# Side-chain replacements in a minibinder against a POP5-like protein

The target is the ribonuclease P/MRP protein subunit POP5-like from Centruroides.

Target sequence: MVRIKNRYFVTEISTLDKISETTCLPINGRNIFEAVKEVLQRFHGDYGLGSCIYGMTIKMFNPLTRLFILRVHRECHPFVASTLPFVNKINGLKVKLTVLHFAGTIRSCLKFVIVYDIKKLDELIKLCNDQHLTEEAKVIMKECQKQLTGDEDLQEET

Starting minibinder: MNYFVAELLIIIMKFAKKLSKPLVRRFLRAIKKFVRRKDDDAEEELKELRDLVKQVKNKNVKKVLEEFIDEFEEEEEEEEEEDD

Modelled complex:
């Protein structure tokens, strides 16, 4: 029995115009999958597509935070890594994909998402003028990060 | 598990202007309970979150929150993974 090893791309979807970041993107995971599939075939041909498509899955897409996790088989990850930056349209919507993190486990991806979302939360908090809500949200997020990482809560920056 | 809570928190804060301030506070308290729970069973915490979602007036935000919670419950049922 062959054990399948996966690789994961944490990817952010940006729109190219100045539309509000609070708008829910009018796309779903299938739309993303088809867009990646199309560019993968265009850049790497039927061989690249055939190598990757079997194990390629969109996980955990959130149209409000605009992040998704793309799972692929380990052996074909270079085809996908070279493809993602060139996806410029999803279901007719003009986009830019930014790979934020690449990992071998979903747990590593989730750790990254938490840290990234803490930074994004800081930006959202500047738009919210209620300091009690913002401080409470920061405390909760730090608790989530601590429980997810286990022992990274005292990491000092020099 | 804590992935769900973190993403839910971001969603709530992203749409805080479309939610009433008292409702945002109730979401934050419910999320805090979820983070601090001591057992693996989140059914009570999830029911509390769903009740709060029912109070959301914006139909689009409400639908997204309901679907997000539904997807989490489905993943929870599939989360028993074998590392070998």
């Amino acid at each position: 029995m062959v054990r399948i090893k996966n690789r994961y791309f944490v990817t952010e979807i940006s729109t190219l115009d100045k539309i509000s970041e609070t708008t829910c993107l009018p796309i779903n995971g299938r739309n993303i999958f088809e867009a990646v599939k199309e560019v993968l075939q265009r850049f790497h041909g039927d061989y690249g597509l055939g190598s990757c498509i079997y194990g390629m899955t969109i996980k955990m897409f959130n149209p409000l935070t605009r992040l998704f996790i793309l799972r692929v088989h380990r052996e074909c990850h270079p085809f996908v890594a070279s493809t993602l930056p060139f996806v410029n349209k999803i279901n007719g919507l003009k986009v830019k994909l930014t790979v934020l993190h690449f990992a071998g486990t979903i747990r590593s991806c989730l750790k990254f998402v938490i840290v990234y979302d803490i930074k994004k939360l800081d930006e959202l908090i500047k738009l919210c003028n209620d300091q009690h809500l913002t401080e409470e949200a920061k405390v909760i997020m730090k608790e989530c990060q601590k429980q997810l990482t286990g022992d990274e809560d005292l990491q000092e920056e020099t | 598990m804590n992935y769900f809570v973190a993403e839910l928190l971001i969603i709530i804060m992203k749409f805080a202007k479309k939610l009433s301030k008292p409702l945002v506070r109730r979401f934050l308290r419910a999320i805090k309970k979820f983070v601090r729970r001591k057992d693996d069973d989140a059914e009570e915490e999830l029911k509390e979150l769903r009740d709060l979602v029912k109070q959301v007036k914006n139909k689009n935000v409400k639908k997204v929150l309901e679907e997000f919670i539904d997807e989490f419950e489905e993943e929870e049922e599939e989360e028993e993974e074998e590392d070998d």

All structures and outcomes here are computed predictions, and none has been measured in an experiment.

## Helix 1 and accompanying sites

The first variant combines N2Y in binder helix 1 with V24M in helix 2. The starting design has no reliable placement on the target, so the old contacts are unknown. On a quick computational pass, the pair seems binding-neutral. Tyr2 lies against target Gln147 and Leu148, and Met24 against target Leu133, without evident benefit. The starting design remains the parent, the best design so far and the basis of the next variant.

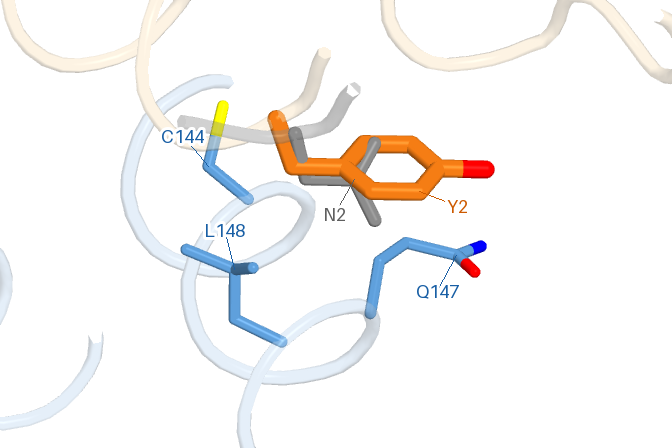
N2Y, with the old side chain in gray, the new one in orange, and target Cys144, Gln147 and Leu148 in blue. Throughout, dashed lines are the polar contacts of just the one model drawn; some don't hold up in repeat predictions, and the text doesn't count them.

E7N removes the charge of binder Glu7, whose partners are likewise undefined. The variant is predicted to be on par with the parent and is set aside. Asn7 hydrogen-bonds to target Asn62 and Asp117, apparently too little to improve a poorly anchored binder.

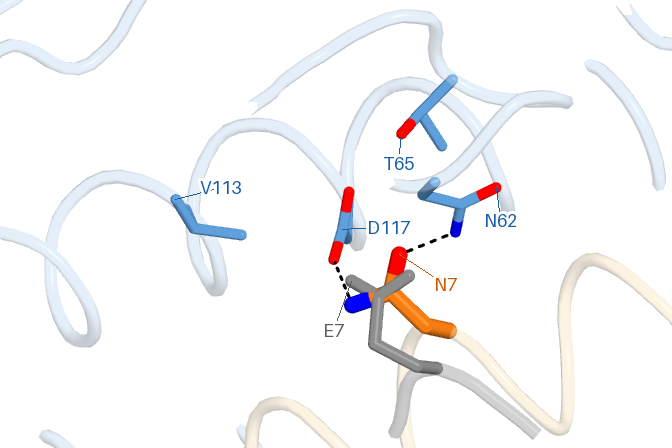
E7N beside target Asn62, Thr65, Val113 and Asp117.

L9Y puts an aromatic ring in place of binder Leu9, again without known contacts. What it produces in the model is weaker binding. The placement stays uncertain, so no contact explains the loss.

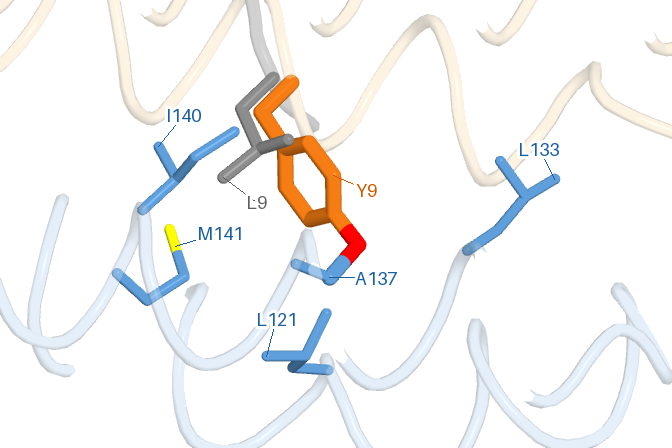
L9Y with target Leu121, Leu133, Ala137, Ile140 and Met141.

Y3W enlarges the ring of binder Tyr3, which also lacks assignable partners. Our model suggests that it enhances recognition of the target. Trp3 settles against target Met60, Leu110 and Ile114, and the binder now takes a defined position. The broad indole probably covers this nonpolar patch better than a phenol does. Y3W is carried forward.

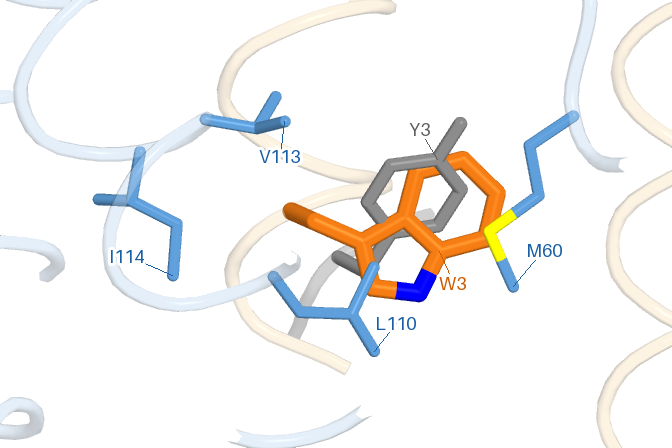
Y3W with target Met60, Leu110, Val113 and Ile114.

I10V comes together with E82Q. Binder Ile10 contacts target Thr65, Asp117, Lys120 and Leu121, while Glu82, in a binder loop, only grazes target Asn6 and Tyr8. At a first look, predicted binding seems unchanged, and neither is kept. Val10 retains those partners except Lys120, and Gln82 has no lasting contact. Small gains and losses elsewhere may cancel out.

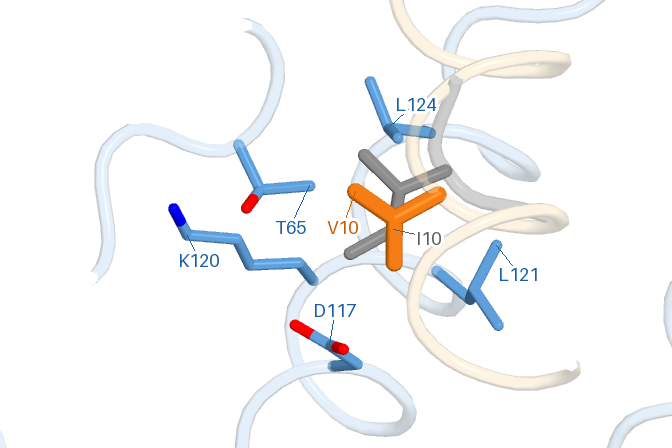
I10V with target Thr65, Asp117, Lys120, Leu121 and Leu124.

L9F replaces binder Leu9, which in this parent nestles among target Leu121, Ala137 and Ile140. The prediction is a far poorer binder than the parent. The complex loses its defined arrangement, perhaps because a rigid ring cannot fit the space that leucine occupies.

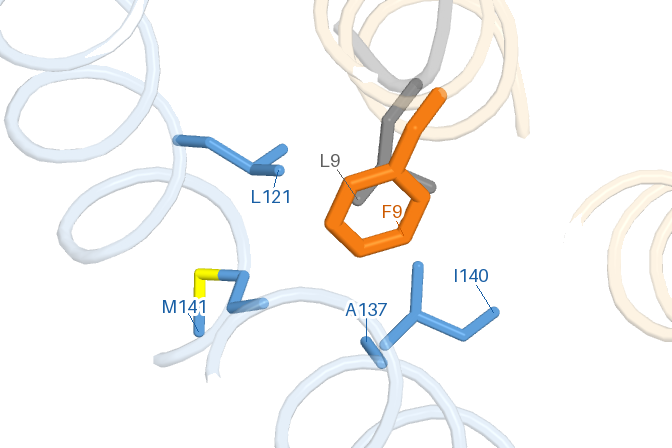
L9F with target Leu121, Ala137, Ile140 and Met141.

## The target's strand residues and helical face

E71T shortens binder Glu71 in helix 4, which brushes target Met60. The modelled result is unaltered binding, and the parent stays. Thr71 just reaches target Phe61, and binder Glu7 picks up Met60. Exchanging one marginal contact for another probably matters little.

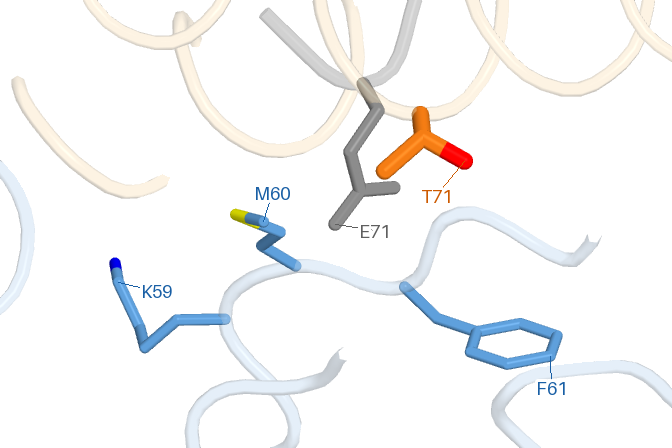
E71T near target Lys59, Met60 and Phe61.

A6N introduces an amide at binder Ala6, which rests against target Asp117. Our model suggests that this hinders recognition. The binder can no longer be placed reliably, possibly because the helices approach too closely here for a larger, polar side chain.

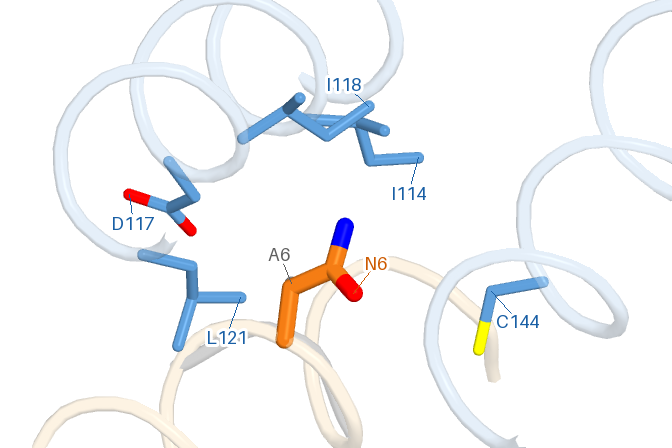
A6N with target Ile114, Asp117, Ile118, Leu121 and Cys144.

L9G removes the side chain that binder Leu9 sets against target Leu121, Ala137 and Ile140. On a quick pass, it seems to hurt predicted binding severely. No dependable binding mode remains. Glycine likely empties a hydrophobic site and loosens the helix. Since both aromatic replacements also fare poorly, the site appears to need a medium-sized aliphatic group, and Leu9 stays.

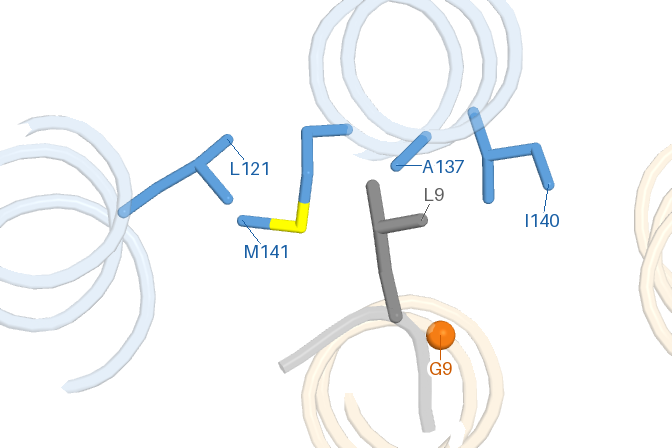
L9G with target Leu121, Ala137, Ile140 and Met141.

## Helices 2 and 4 on either side of helix 1

K32R keeps the positive charge of binder Lys32, which forms a salt bridge with target Glu136 and leans on Ile140. The variant is computed to be about level with the parent and is not adopted. Arg32 contacts target Val139 and Ile140 without the bridge, so added packing may offset the lost ion pair.

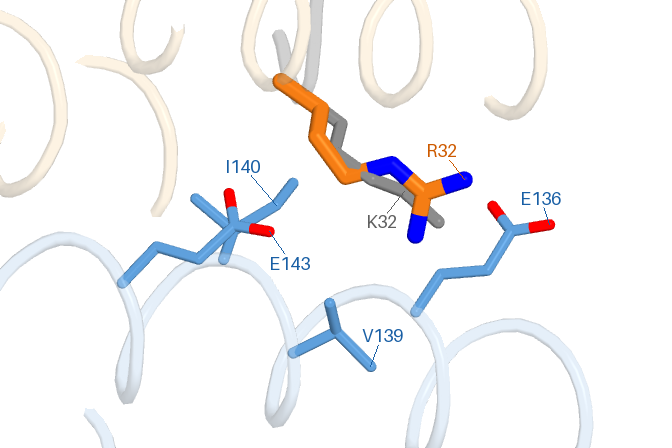
K32R with target Glu136, Val139, Ile140 and Glu143.

R25E reverses the charge of binder Arg25, which lies against target His132. What this produces is essentially the same predicted binding, so Arg25 is retained. Glu25 touches target His132 and Leu133, suggesting that charge matters little here in this parent.

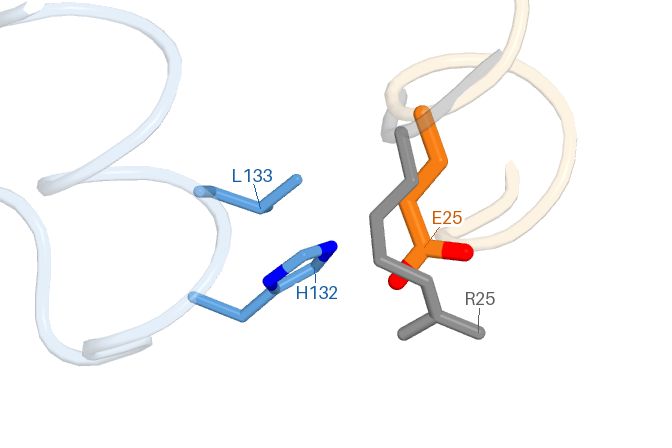
R25E beside target His132 and Leu133.

A16Q and E75F arrive together. Binder Ala16 has no persistent partner, and binder Glu75 contacts target Lys59 and Met60. Our model suggests that the pair greatly enhances recognition. Gln16 skims target Cys128 and Leu133, while Phe75 keeps target Lys59 and reaches Ile106 and Leu110. Binder Arg25 also gains a salt bridge to target Asp130. Burying the ring on nonpolar surface is a plausible contributor, but this variant cannot apportion the credit. Both replacements enter the parent.

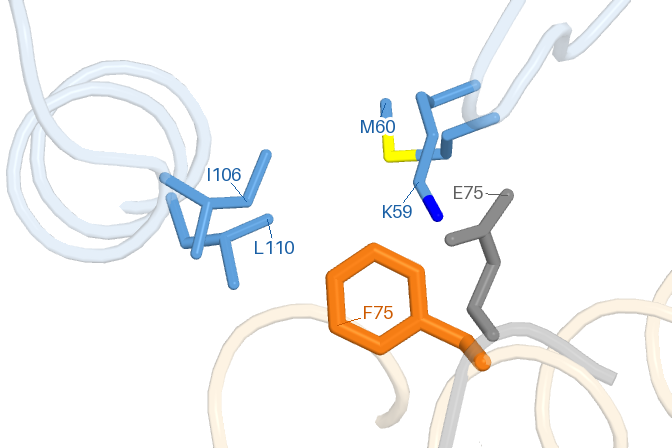
E75F with target Lys59, Met60, Ile106 and Leu110.

I31L moves the branch point of binder Ile31, which contacts target Ile140. A quick pass through the model indicates that it helps binding. Leu31 still meets Ile140. Elsewhere, binder Glu7 gains packing with target Asn62 and binder Val35 with target Cys144, while binder Leu9 loses target Leu121. Leucine may suit the helix better or subtly reseat it, though its own contact does not explain the gain. I31L is carried forward.

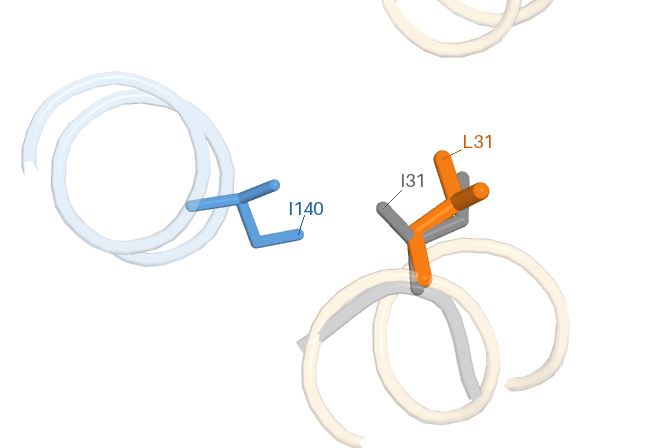
I31L beside target Ile140.

## Polar contacts across the interface

E7D is paired with E71M. Binder Glu7 hydrogen-bonds to target Asn62 and Thr65, contacts Val113, and lies near the like-charged Asp117, with which it shares a backbone hydrogen bond. Binder Glu71 now contacts target Met60 and Phe61 and hydrogen-bonds to the latter's backbone. The variant is expected to bind about as well as the parent, which stays. Asp7 keeps target Asn62 and Asp117 but loses Thr65 and Val113, and Met71 keeps only target Met60. The lost contacts may be dispensable, or one replacement may compensate for the other.

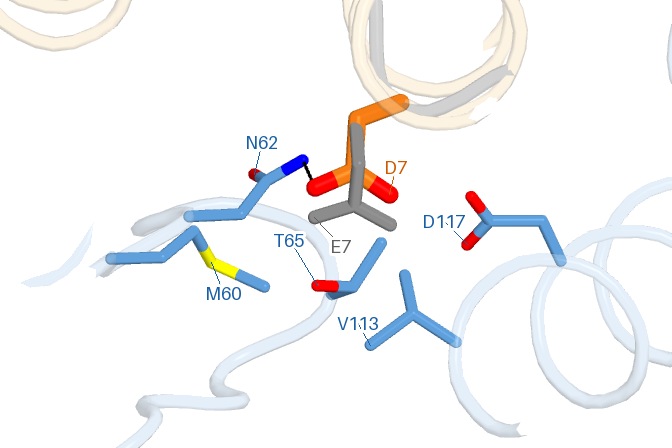
E7D with target Met60, Asn62, Thr65, Val113 and Asp117.

R36K alters binder Arg36, the salt-bridge partner of target Glu143. The computed result is unaltered binding, and it is not kept. Lys36 touches Glu143 without forming the bridge, and binder Lys32 loses its bridge to target Glu136. These ion pairs probably contribute little, as is common where water competes for the charges.

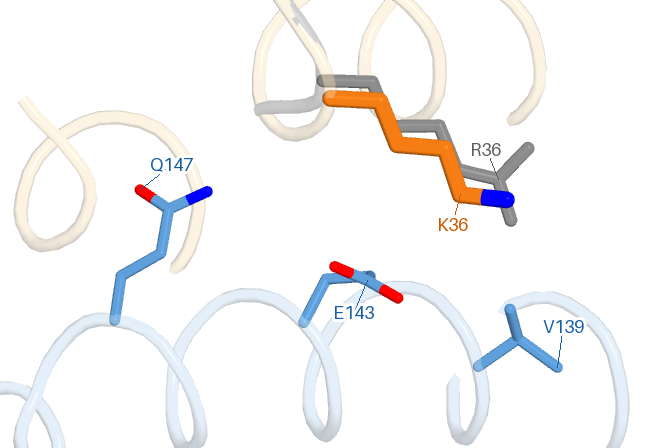
R36K with target Val139, Glu143 and Gln147.

E7N returns in the current parent, where binder Glu7 engages target Asn62, Thr65, Val113 and Asp117. Our model suggests that it strongly hinders recognition. Asn7 hydrogen-bonds to target Asn62 and Asp117 but gives up Thr65 and Val113. Binder Phe68 also loses target Asn62, and binder Phe75 loses target Lys59. Shortening alone is an unlikely cause, since aspartate is tolerated, at least alongside E71M. The acidic group may help seat the binder, despite the nearby negative charge. The same replacement is neutral in the starting design, perhaps because that has no settled interface to disturb.

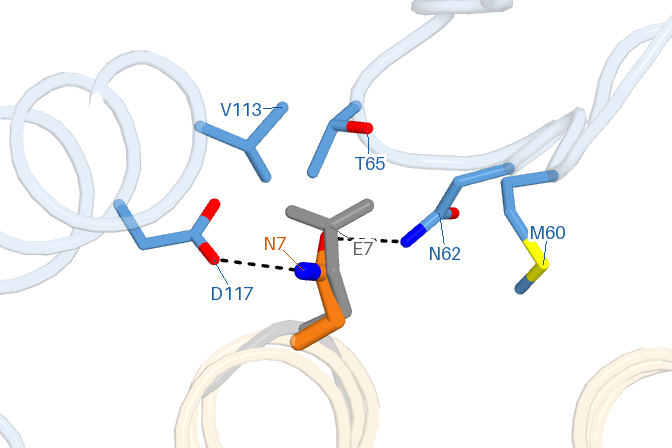
E7N with target Met60, Asn62, Thr65, Val113 and Asp117.

## Nonpolar contacts of helices 4 and 2

F75Y adds a hydroxyl to binder Phe75, which rests on target Lys59, Ile106 and Leu110. At a first look, predicted binding seems to suffer badly. Tyr75 contacts target Lys59 and Met60, much as the original glutamate does, and leaves Ile106 and Leu110. Despite some new contacts elsewhere, binder Trp3 loses target Ile114, and binder Glu7 loses packing with target Asn62 and Thr65. The hydroxyl is probably costly to bury and displaces the ring, so Phe75 stays.

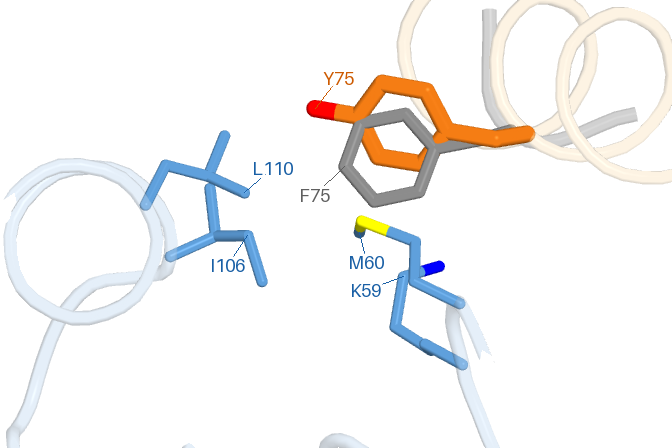
F75Y with target Lys59, Met60, Ile106 and Leu110.

L28Y enlarges binder Leu28, which lies along target Leu133, Glu136 and Ile140. This is predicted to be a poorer binder than the parent. Tyr28 keeps those partners and adds target Ala137, and binder Met13 gains target Leu121 and Leu124, but binder Arg25 loses its bridge to target Asp130. The bulkier ring may shift helix 2 unfavorably even as it adds contacts.

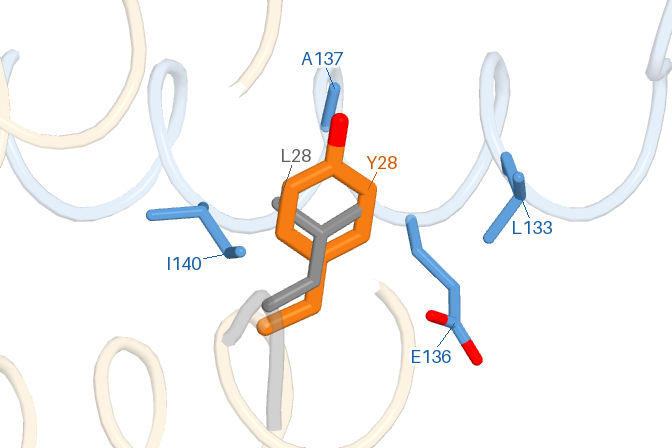
L28Y with target Leu133, Glu136, Ala137 and Ile140.

## The whole interface

The best design carries Y3W, A16Q, I31L and E75F. It is predicted to bind far better than the starting design, with a confidently modelled interface.

Final sequence: MNWFVAELLIIIMKFQKKLSKPLVRRFLRALKKFVRRKDDDAEEELKELRDLVKQVKNKNVKKVLEEFIDEFEEFEEEEEEEDD

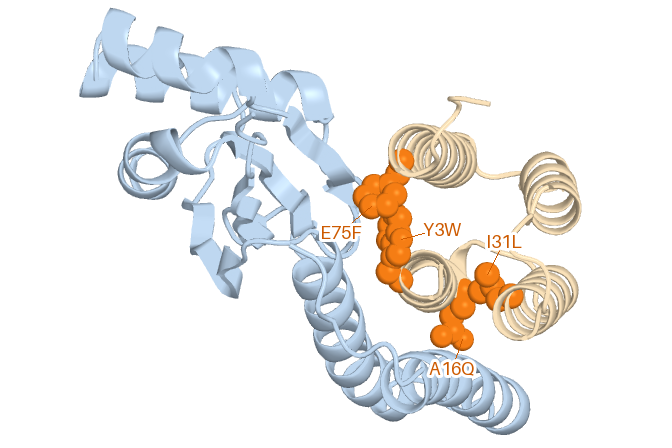
The final complex, with the target in pale blue, the binder in pale orange, and side chains that differ from the start as orange spheres.

The predictions favor a binder that covers two nonpolar regions of this target. The patch formed by target Met60, Ile106, Leu110 and Ile114 takes hydrophobic aromatic rings, supplied by binder Trp3 and Phe75. Tyrosine does less well at either position. The helical face around target Leu133, Ala137, Ile140 and Met141 suits aliphatic side chains, with leucine favored at binder positions 9, 28 and 31 and a small alanine at position 6.

Near target Asn62 and Thr65, the predictions favor an acidic residue at binder position 7, where glutamate reaches both. Binder positions 10, 25, 32, 36 and 71 tolerate the replacements tried in their respective parents, and the salt bridges from positions 32 and 36 appear dispensable.

The changes to avoid, by these predictions, are glycine or an aromatic ring at binder position 9, asparagine at position 6, tyrosine at positions 28 and 75, and asparagine at position 7 once the interface is established.